# Redesigning a minibinder against 2-dehydro-3-deoxygluconokinase

The target was 2-dehydro-3-deoxygluconokinase from Pseudomonadota, and the starting design was a 77-residue helical minibinder.

Target sequence: MSMLRIASIGECMIEIQDMADGTTRRTFGGDTLNVAVYAKRALGDQAACVSYVSALGDDPFSLEMRDFIATEAIDTSTVLSLPGQLPGLYAITLENGERKPWFWRSQAAARQLVQAPAFTELCARLEDYDALYFSGITLGILDPDSRTRLLTFLGRMRHAGKTIIFDTNYRPRLWQSQAEAQQAVTDALQVCTLALPTFEDEQALFGDACASDTIVRIQRSGVGEIVVKQGAEPCLGRCAESDFEVAPMQVSQPVDTTAAGDSFNGAYIAARLNGKSAEQAAADGHRMASHVIGYRGAIVPQLQH

Starting design: MIKEIIKSIKESKDKGDNSAQMLIVKFFKEKFGGEEDSPEAEKILMQLLILAQIIKIDPSEENIKKLEEYLEKVEKM

The two are predicted to dock like this:
């Protein structure tokens, strides 16, 4: 019997933050890594391989990042090593009590993933996978030719019957223009079998008036399973010919909502691969997100029981 | 600011203490102004942070001096 194999494709960055108590927190993070972690946690003791697909260098931060990813039981054999390259950096400073974000990622190793000599062989390894996850941030760090190469590969995987999962995760700063982002996301939806967008992103990028309009637009691209997250409001989904709406769990004092969407996506993916219905998977997604928002940071302590 | 960074490096007793790395980020911002600086400036920031990370692993006087000399070089740019 073959093990479930799930790949998450993207960028992990160094994160350095001023904390309110005057200390500095340094960790690692990225939307696609967060999804991998929460998918793995939701799968629990099940025989499943969750692989992170990215590129790093051979510097001390890259080595520490590999170790960090491995502590979450995420397979790092699909993280390429590009000598002389460096990971990206995300910093938050406190300036007069205001959190100010800074990014130094224009030269990040992950931007070279598709150009790397080993990428063709990496894709051949990924052909044995059951599901592949990527996001608008994954696309936003790639140049146009690299996007085309990645989406061509993912299109072949969809044609081969694989689950191809996409979250728009629109970050305007990553794009030369809104029109470029619209085109890249539209192209991604052509290869996508499962879309897990957040309404706020779809509204910002495409001007959708409501979550129902988002579902219709994405379905017209040929996506058969769609769940539109709406923060504290119920998510709205369509799977095959069924519509559903699932309310999130109430959380009275959220601490940090940074990874709410990523944790929802990870748990949703795990539930669907375990054969749960889309509606049950959305409930699992909300349950994971409600736990995660109770803590500071993207990757939080795992529940013990 | 260089003196503050070096003081923070020398006073660090815990691998979880990242104060010097944030001071390096602030030094870099003061010198170069912002995110999405030139590719050369981004490399300088990352090299400074790498030196600080090496000191967390091996806090020798030699490694601390390497960081101090590079900070002084960057300040004069």
């Amino acid at each position: 019997m073959s093990m479930l194999r799930i790949a998450s494709i993207g960028e992990c960055m160094i994160e350095i933050q001023d904390m309110a108590d005057g200390t500095t927190r340094r960790t690692f993070g990225g939307d696609t890594l967060n999804v991998a972690v929460y998918a793995k946690r939701a799968l629990g003791d099940q025989a499943a391989c969750v692989s992170y697909v990215s590129a790093l260098g051979d510097d001390p931060f890259s080595l520490e990042m590999r170790d960090f990813i491995a502590t979450e039981a995420i397979d790092t054999s699909t993280v390429l090593s590009l000598p002389g390259q460096l990971p990206g950096l995300y910093a938050i400073t406190l300036e007069n009590g205001e959190r100010k974000p800074w990014f130094w990622r224009s030269q990040a190793a992950a931007r070279q993933l598709v150009q790397a000599p080993a990428f063709t062989e990496l894709c051949a390894r990924l052909e044995d996978y059951d599901a592949l996850y990527f996001s608008g941030i994954t696309l936003g760090i790639l140049d146009p030719d690299s996007r085309t190469r990645l989406l061509t590969f993912l299109g072949r995987m969809r044609h081969a019957g694989k689950t191809i999962i996409f979250d728009t995760n629109y970050r305007p700063r990553l794009w030369q223009s809104q029109a470029e982002a619209q085109q890249a996301v539209t192209d991604a939806l052509q290869v996508c079998t499962l879309a897990l967008p957040t309404f706020e992103d779809e509204q910002a990028l495409f001007g959708d008036a409501c979550a129902s309009d988002t579902i219709v637009r994405i379905q017209r691209s040929g996506v058969g399973e769609i769940v539109v997250k709406q923060g504290a409001e119920p998510c709205l989904g369509r799977c095959a010919e069924s519509d559903f709406e699932v309310a999130p769990m109430q959380v009275s004092q959220p601490v940090d909502t940074t990874a709410a969407g990523d944790s929802f996506n990870g748990a949703y993916i795990a539930a669907r691969l375990n054969g749960k219905s889309a509606e049950q998977a959305a409930a699992d997604g909300h349950r994971m997100a409600s736990h995660v928002i109770g803590y500071r940071g993207a990757i939080v302590p795992q529940l013990q029981h | 600011m260089i003196k503050e960074i070096i003081k923070s490096i020398k006073e660090s007793k815990d691998k979880g203490d990242n104060s010097a790395q944030m001071l390096i980020v602030k030094f870099f911002k003061e010198k170069f102004g912002g995110e999405e600086d030139s590719p050369e400036a981004e490399k300088i920031l990352m090299q400074l942070l790498i030196l600080a990370q090496i000191i967390k692993i091996d806090p020798s006087e030699e490694n601390i001096k390497k960081l101090e000399e590079y900070l002084e070089k960057v300040e004069k740019m």

Binder helix 2 lay across target strands bearing Ile16, Asp18, Thr24 and Trp104. The following loop reached target Trp102 and Arg173, while helix 3 covered target Phe61, Leu86 and Leu89. All structures and binding changes here were computed by a structure prediction model, not measured.

## Round 1: asparagine 18 to alanine, methionine 22 to glycine, valine 25 to asparagine

Binder Asn18 rested on target Thr24 and Arg26, Met22 on target residues 16 to 18 and Thr24, and Val25 on target Trp104. The variant was predicted to bind much more weakly, with no reliable pose. Lost packing and a helix-loosening glycine could both have contributed.

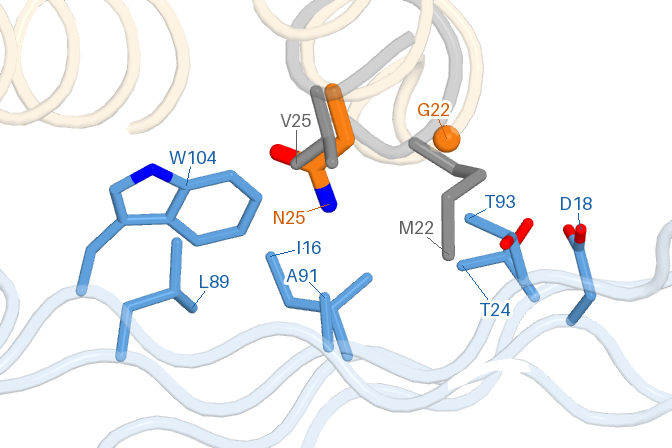
Methionine 22 to glycine and valine 25 to asparagine, overlaid on the earlier pose near target Ile16, Thr24 and Trp104, with old side chains gray, new ones orange and target residues blue. Throughout, dashed lines are the polar contacts of just the one model drawn; the text goes by what most predictions agree on, which may be fewer bonds.

## Round 2: lysine 26 to glutamate, phenylalanine 28 to tryptophan, lysine 29 to glutamate

The binder's lysines formed salt bridges with target Asp18 and Glu95, and Phe28 leaned on target Trp104. The calculation strongly disfavored these replacements and could not place the binder confidently. Both charge reversals probably turned attraction into repulsion, though the tryptophan may share the blame.

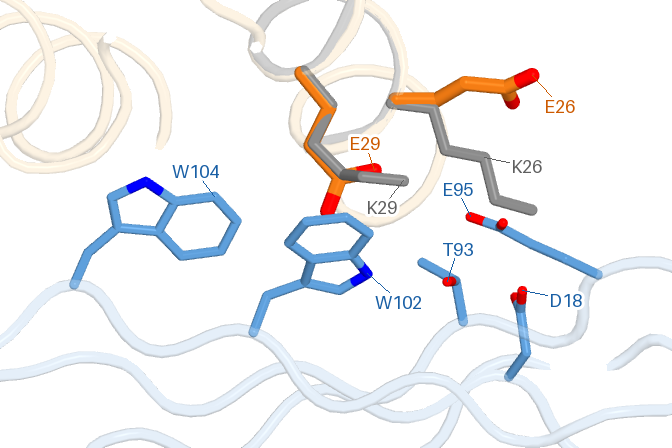
Lysines 26 and 29 to glutamate, overlaid on the earlier pose near target Asp18 and Glu95.

## Round 3: lysine 26 to arginine, glutamate 35 to arginine, isoleucine 50 to methionine

Binder Lys26 paired with target Asp18, Glu35 paired with target Arg173, and Ile50 touched target Asp59, Pro60, Phe61 and Leu86. By the model, this variant was far less likely to bind. The arginine at 26 kept its salt bridge, but Arg35 had no stable partner and Met50 lost Phe61 and Leu86. Either loss could have mattered.

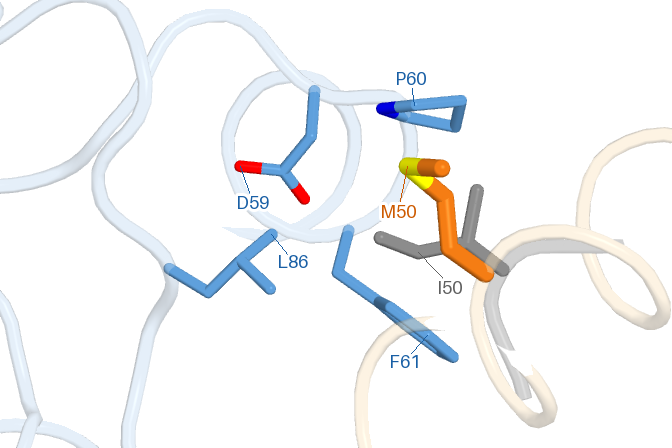
Isoleucine 50 to methionine, with target Asp59, Pro60, Phe61 and Leu86.

## Round 4: asparagine 18 to phenylalanine

Binder Asn18 sat against target Thr24 and Arg26. This replacement was predicted to stabilize the complex, and the variant became the running best. Phe18 kept both partners, probably covering them better with its flat ring. Binder Lys56 also no longer sat close to the like-charged target Arg26.

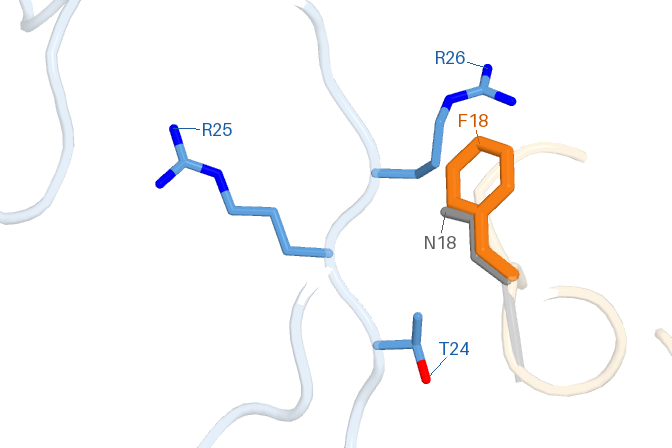
Asparagine 18 to phenylalanine, with target Thr24 and Arg26.

## Round 5: glutamate 35 to aspartate

In the running best, binder Glu35 packed only against target Trp102. Predicted binding was essentially unchanged, so the replacement was not kept. Asp35 touched target Trp102 through Trp104, hydrogen-bonded to the Phe103 backbone and paired with Arg173. These extra contacts do not explain the flat result.

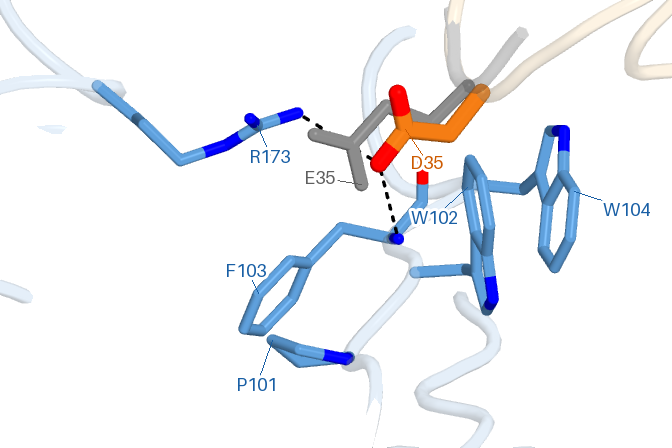
Glutamate 35 to aspartate, with target Trp102, Phe103, Trp104 and Arg173.

## Round 6: lysine 26 to asparagine, lysine 29 to tryptophan, leucine 49 to tryptophan

The binder's lysines still paired with target Asp18 and Glu95, and Leu49 touched target Phe61. The model predicted much weaker binding and gave no dependable pose. Removing both salt bridges while adding two bulky rings may have spoiled the fit.

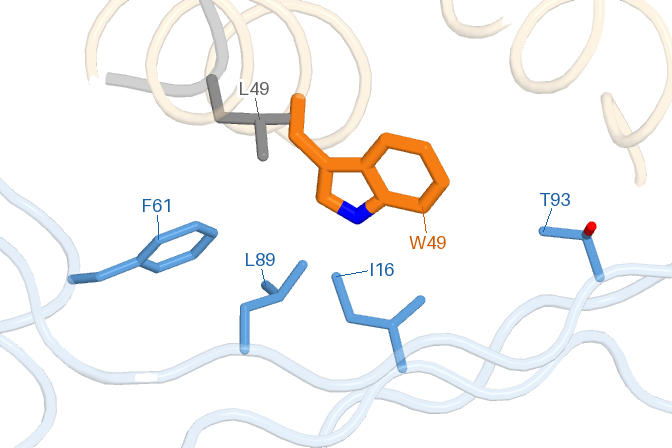
Leucine 49 to tryptophan, with target Ile16, Phe61 and Leu89.

## Round 7: phenylalanine 28 to threonine, glutamate 35 to phenylalanine, glutamine 53 to isoleucine

Binder Phe28 and Glu35 touched target Trp104 and Trp102 respectively, while Gln53 hydrogen-bonded to target Arg26 and Glu64. The combination was predicted to destabilize the complex substantially. Thr28 lost contact, Phe35 only grazed Trp104, and Ile53 lay on target Pro60 and Phe61 without those hydrogen bonds. New packing by binder Met46 apparently could not compensate.

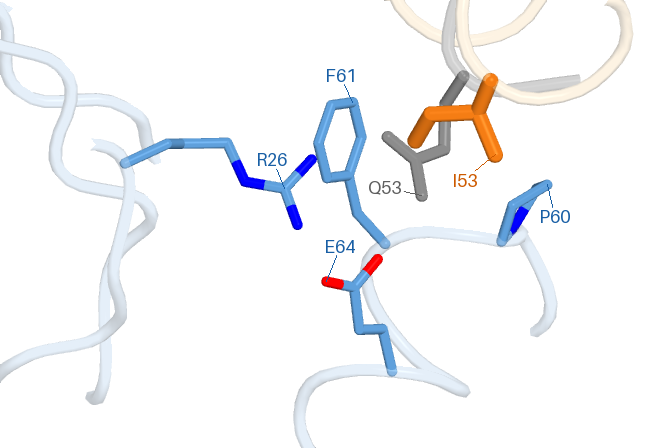
Glutamine 53 to isoleucine, with target Arg26, Pro60, Phe61 and Glu64.

## Round 8: phenylalanine 28 to arginine, leucine 45 to glutamine, isoleucine 50 to threonine

Binder Phe28 and Leu45 shared target Trp104, Leu45 also met target Leu89, and Ile50 covered the patch around target Phe61. Much weaker binding was predicted. Arg28 and Gln45 kept their neighbors, while Thr50 only brushed its patch. Polar groups were probably a poor match for these greasy surfaces.

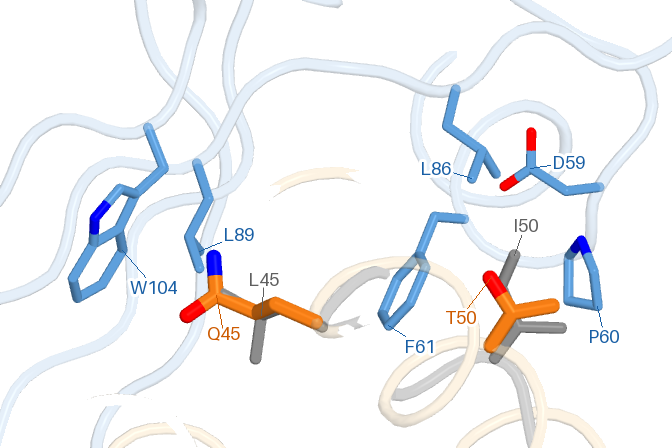
Leucine 45 to glutamine and isoleucine 50 to threonine, with target Phe61, Leu86, Leu89 and Trp104.

## Round 9: glutamate 36 to arginine, leucine 45 to phenylalanine, isoleucine 50 to phenylalanine

Binder Glu36 skimmed the target around Trp104, Leu45 lay on target Leu89 and Trp104, and Ile50 reached target Phe61 and Leu86. This set was heavily disfavored by the calculation. Arg36 made no lasting contact and Phe45 kept its partners. Phe50, like the earlier methionine, held only target Asp59 and Pro60, suggesting that longer side chains fit poorly there.

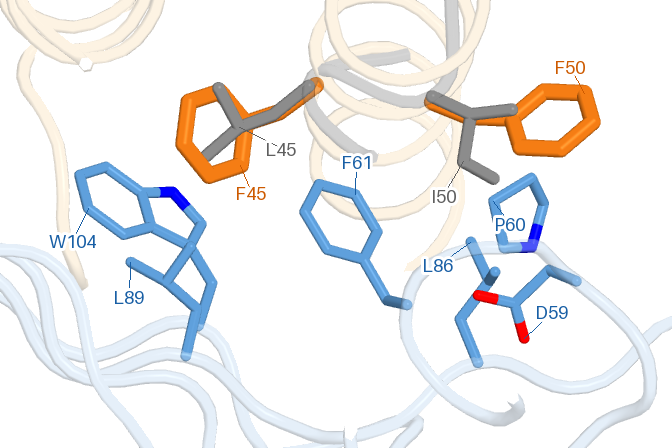
Leucine 45 and isoleucine 50 to phenylalanine, with target Pro60, Phe61, Leu89 and Trp104.

## Round 10: phenylalanine 18 to histidine, valine 25 to isoleucine, lysine 29 to methionine

Binder Phe18 covered target Thr24 and Arg26, Val25 touched target Trp104, and Lys29 met target Glu95 and Trp102. The variant was about as likely to bind, by the model, and the running best stood. His18 kept its partners, Ile25 added target Ile16, Leu89 and Ala91, and Met29 exchanged the salt bridge for contact with Trp104. Gains and losses may have canceled.

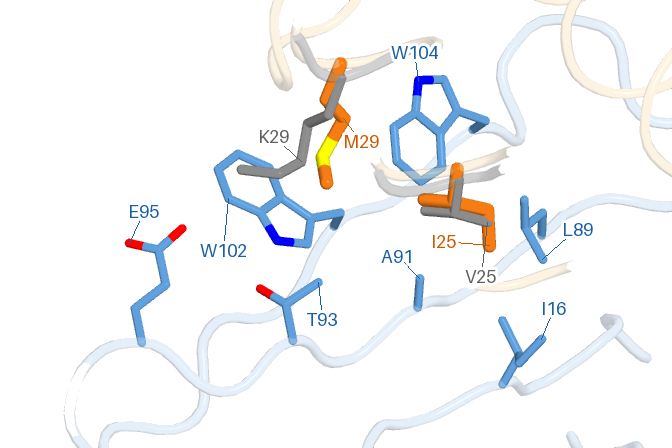
Valine 25 to isoleucine and lysine 29 to methionine, with target Ile16, Leu89, Glu95 and Trp104.

## Round 11: glutamate 72 to lysine

Binder Glu72, on helix 4, had no regular contact with the target. The calculation was indifferent to this replacement, which was dropped. Lys72 also stayed clear of the target, probably explaining why the charge reversal mattered so little.

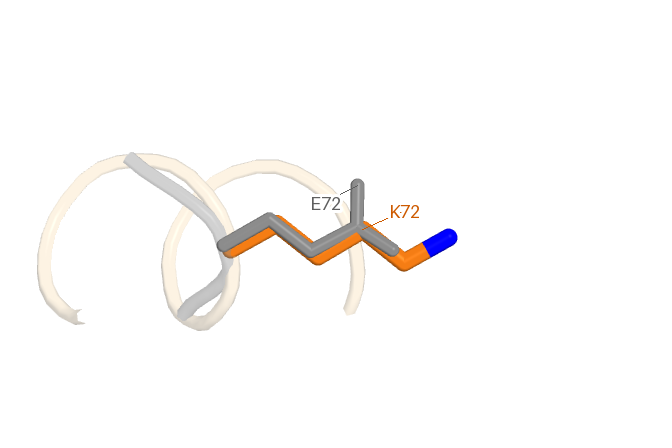
Glutamate 72 to lysine, with no target residue near enough to draw.

## Round 12: lysine 10 to arginine, valine 25 to isoleucine, glutamate 35 to glutamine

Binder Lys10 lay outside the interface, Val25 touched target Trp104, and Glu35 touched target Trp102. Predicted binding hardly moved, and nothing was carried forward. Arg10 and Gln35 had no steady partners. Ile25 again packed more widely, but as in round 10, binder Gln21 lost its hydrogen bond to target Arg26, a possible trade-off.

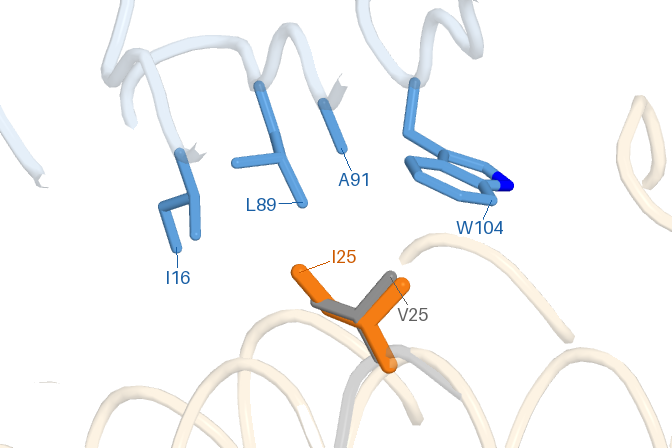
Valine 25 to isoleucine, with target Ile16, Leu89, Ala91 and Trp104.

## Round 13: proline 39 to glycine

Binder Pro39, on helix 3, rested against target Gln107. The complex was predicted to be about equally stable, so the proline stayed. Gly39 only grazed target Ser106 and Gln107, suggesting that the proline's contact contributed little.

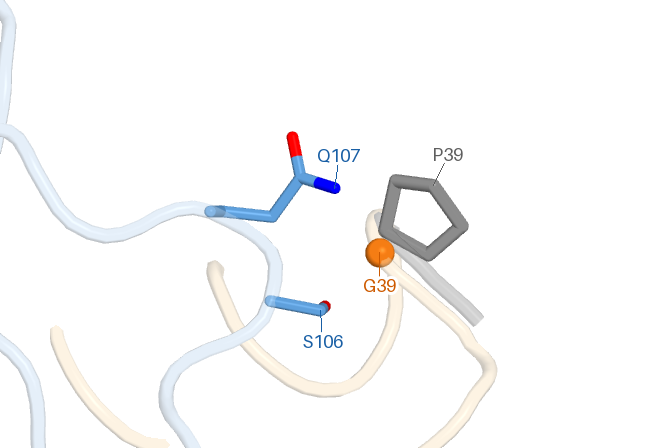
Proline 39 to glycine, with target Ser106 and Gln107.

## Round 14: phenylalanine 28 to serine, glutamate 42 to aspartate, leucine 49 to arginine

Binder Phe28 touched target Trp104, Glu42 hydrogen-bonded to target Ser106 and the Gln107 backbone, and Leu49 touched target Phe61. The model rated binding far less likely and settled on no trustworthy pose. Aspartate may have been too short to reach the loop, and the other replacements removed hydrophobic partners from two target rings.

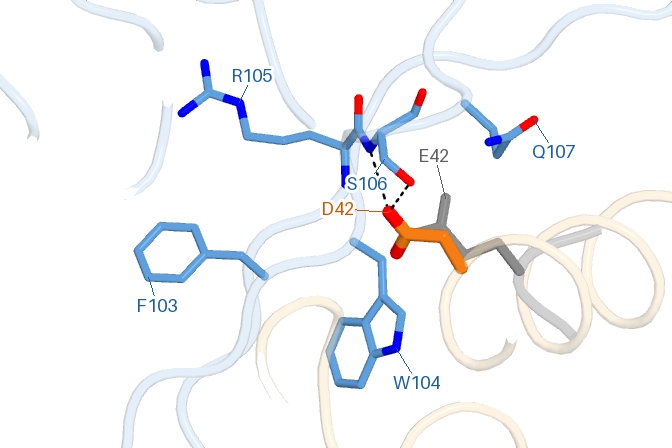
Glutamate 42 to aspartate, with target Trp104, Arg105, Ser106 and Gln107.

## Round 15: lysine 29 to methionine, glutamate 35 to aspartate, isoleucine 50 to valine

Binder Lys29 paired with target Glu95 and, like Glu35, touched target Trp102, while Ile50 spanned target Asp59, Pro60, Phe61 and Leu86. This variant was predicted to bind more tightly and became the running best.

Met29 lay against both Trp102 and Trp104, and Asp35 bonded to target Arg173 and the Phe103 backbone. Val50 kept Phe61 and Leu86, while binder Ile57 picked up Pro60. Asp35 had been neutral alone and Met29 had appeared in a neutral combination, so the gain may reflect Val50 or cooperation among the three.

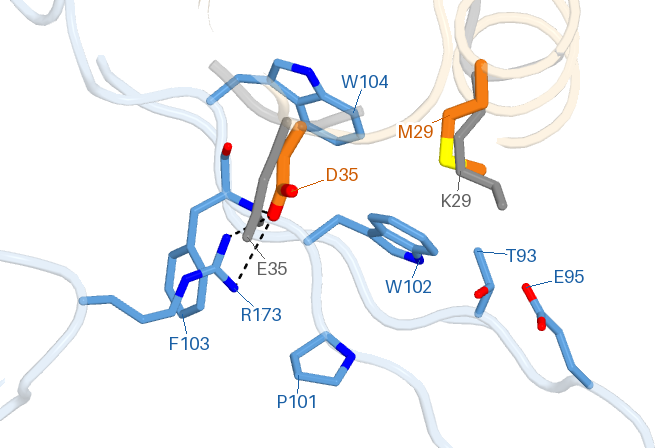
Lysine 29 to methionine and glutamate 35 to aspartate, with target Trp102, Phe103, Trp104 and Arg173.

## Round 16: glutamine 53 to glutamate

Binder Gln53 hydrogen-bonded to target Arg26 and Glu64 and lay on target Pro60 and Phe61. The calculation showed no real preference, and glutamine was retained. Glu53 gained a salt bridge with Arg26 but sat near the negative Glu64, so attraction and repulsion plausibly balanced.

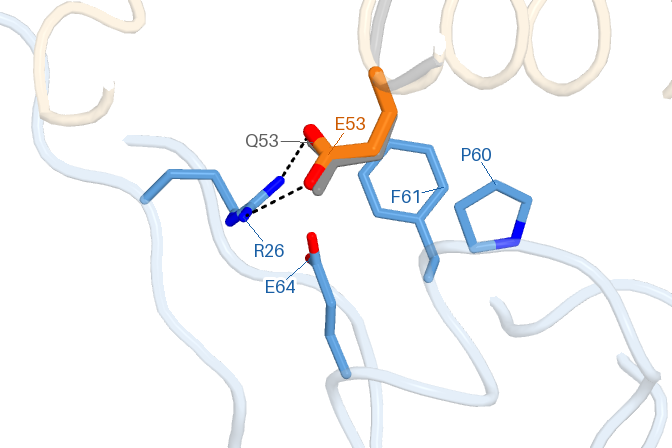
Glutamine 53 to glutamate, with target Arg26, Pro60, Phe61 and Glu64.

## The final design

The best design overall came from round 15 and carried Phe18, Met29, Asp35 and Val50. It had a confidently modeled interface and was predicted to bind more tightly than the start.

Final sequence: MIKEIIKSIKESKDKGDFSAQMLIVKFFMEKFGGDEDSPEAEKILMQLLVLAQIIKIDPSEENIKKLEEYLEKVEKM

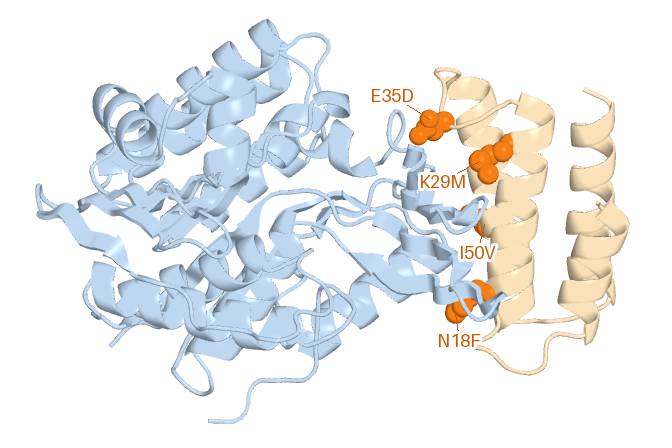
The final complex, with the target pale blue, the binder pale orange and the changed side chains as orange spheres.

## What this target wants from a binder

The predictions favored hydrophobic cover for target Trp102 and Trp104 from binder Val25, Phe28, Met29 and Leu45, with Met22 over target Ile16. Target Phe61 and Leu86 suited aliphatic partners: leucine at binder position 49 and compact valine or isoleucine at 50. The only replacement favored on its own was phenylalanine at binder position 18, over target Thr24 and Arg26.

Around this core, the favored design matched polar groups closely. Binder Lys26 paired with target Asp18, Asp35 with target Arg173, Glu42 with the target's Ser106 loop, and Gln53 with target Arg26 and Glu64.

The calculation disfavored variants that reversed interface charges, put polar residues on the hydrophobic patches, or added bulk at binder positions 45, 49 and 50. Those replacements came in groups, so the warnings are firmer for the pattern than for any single position.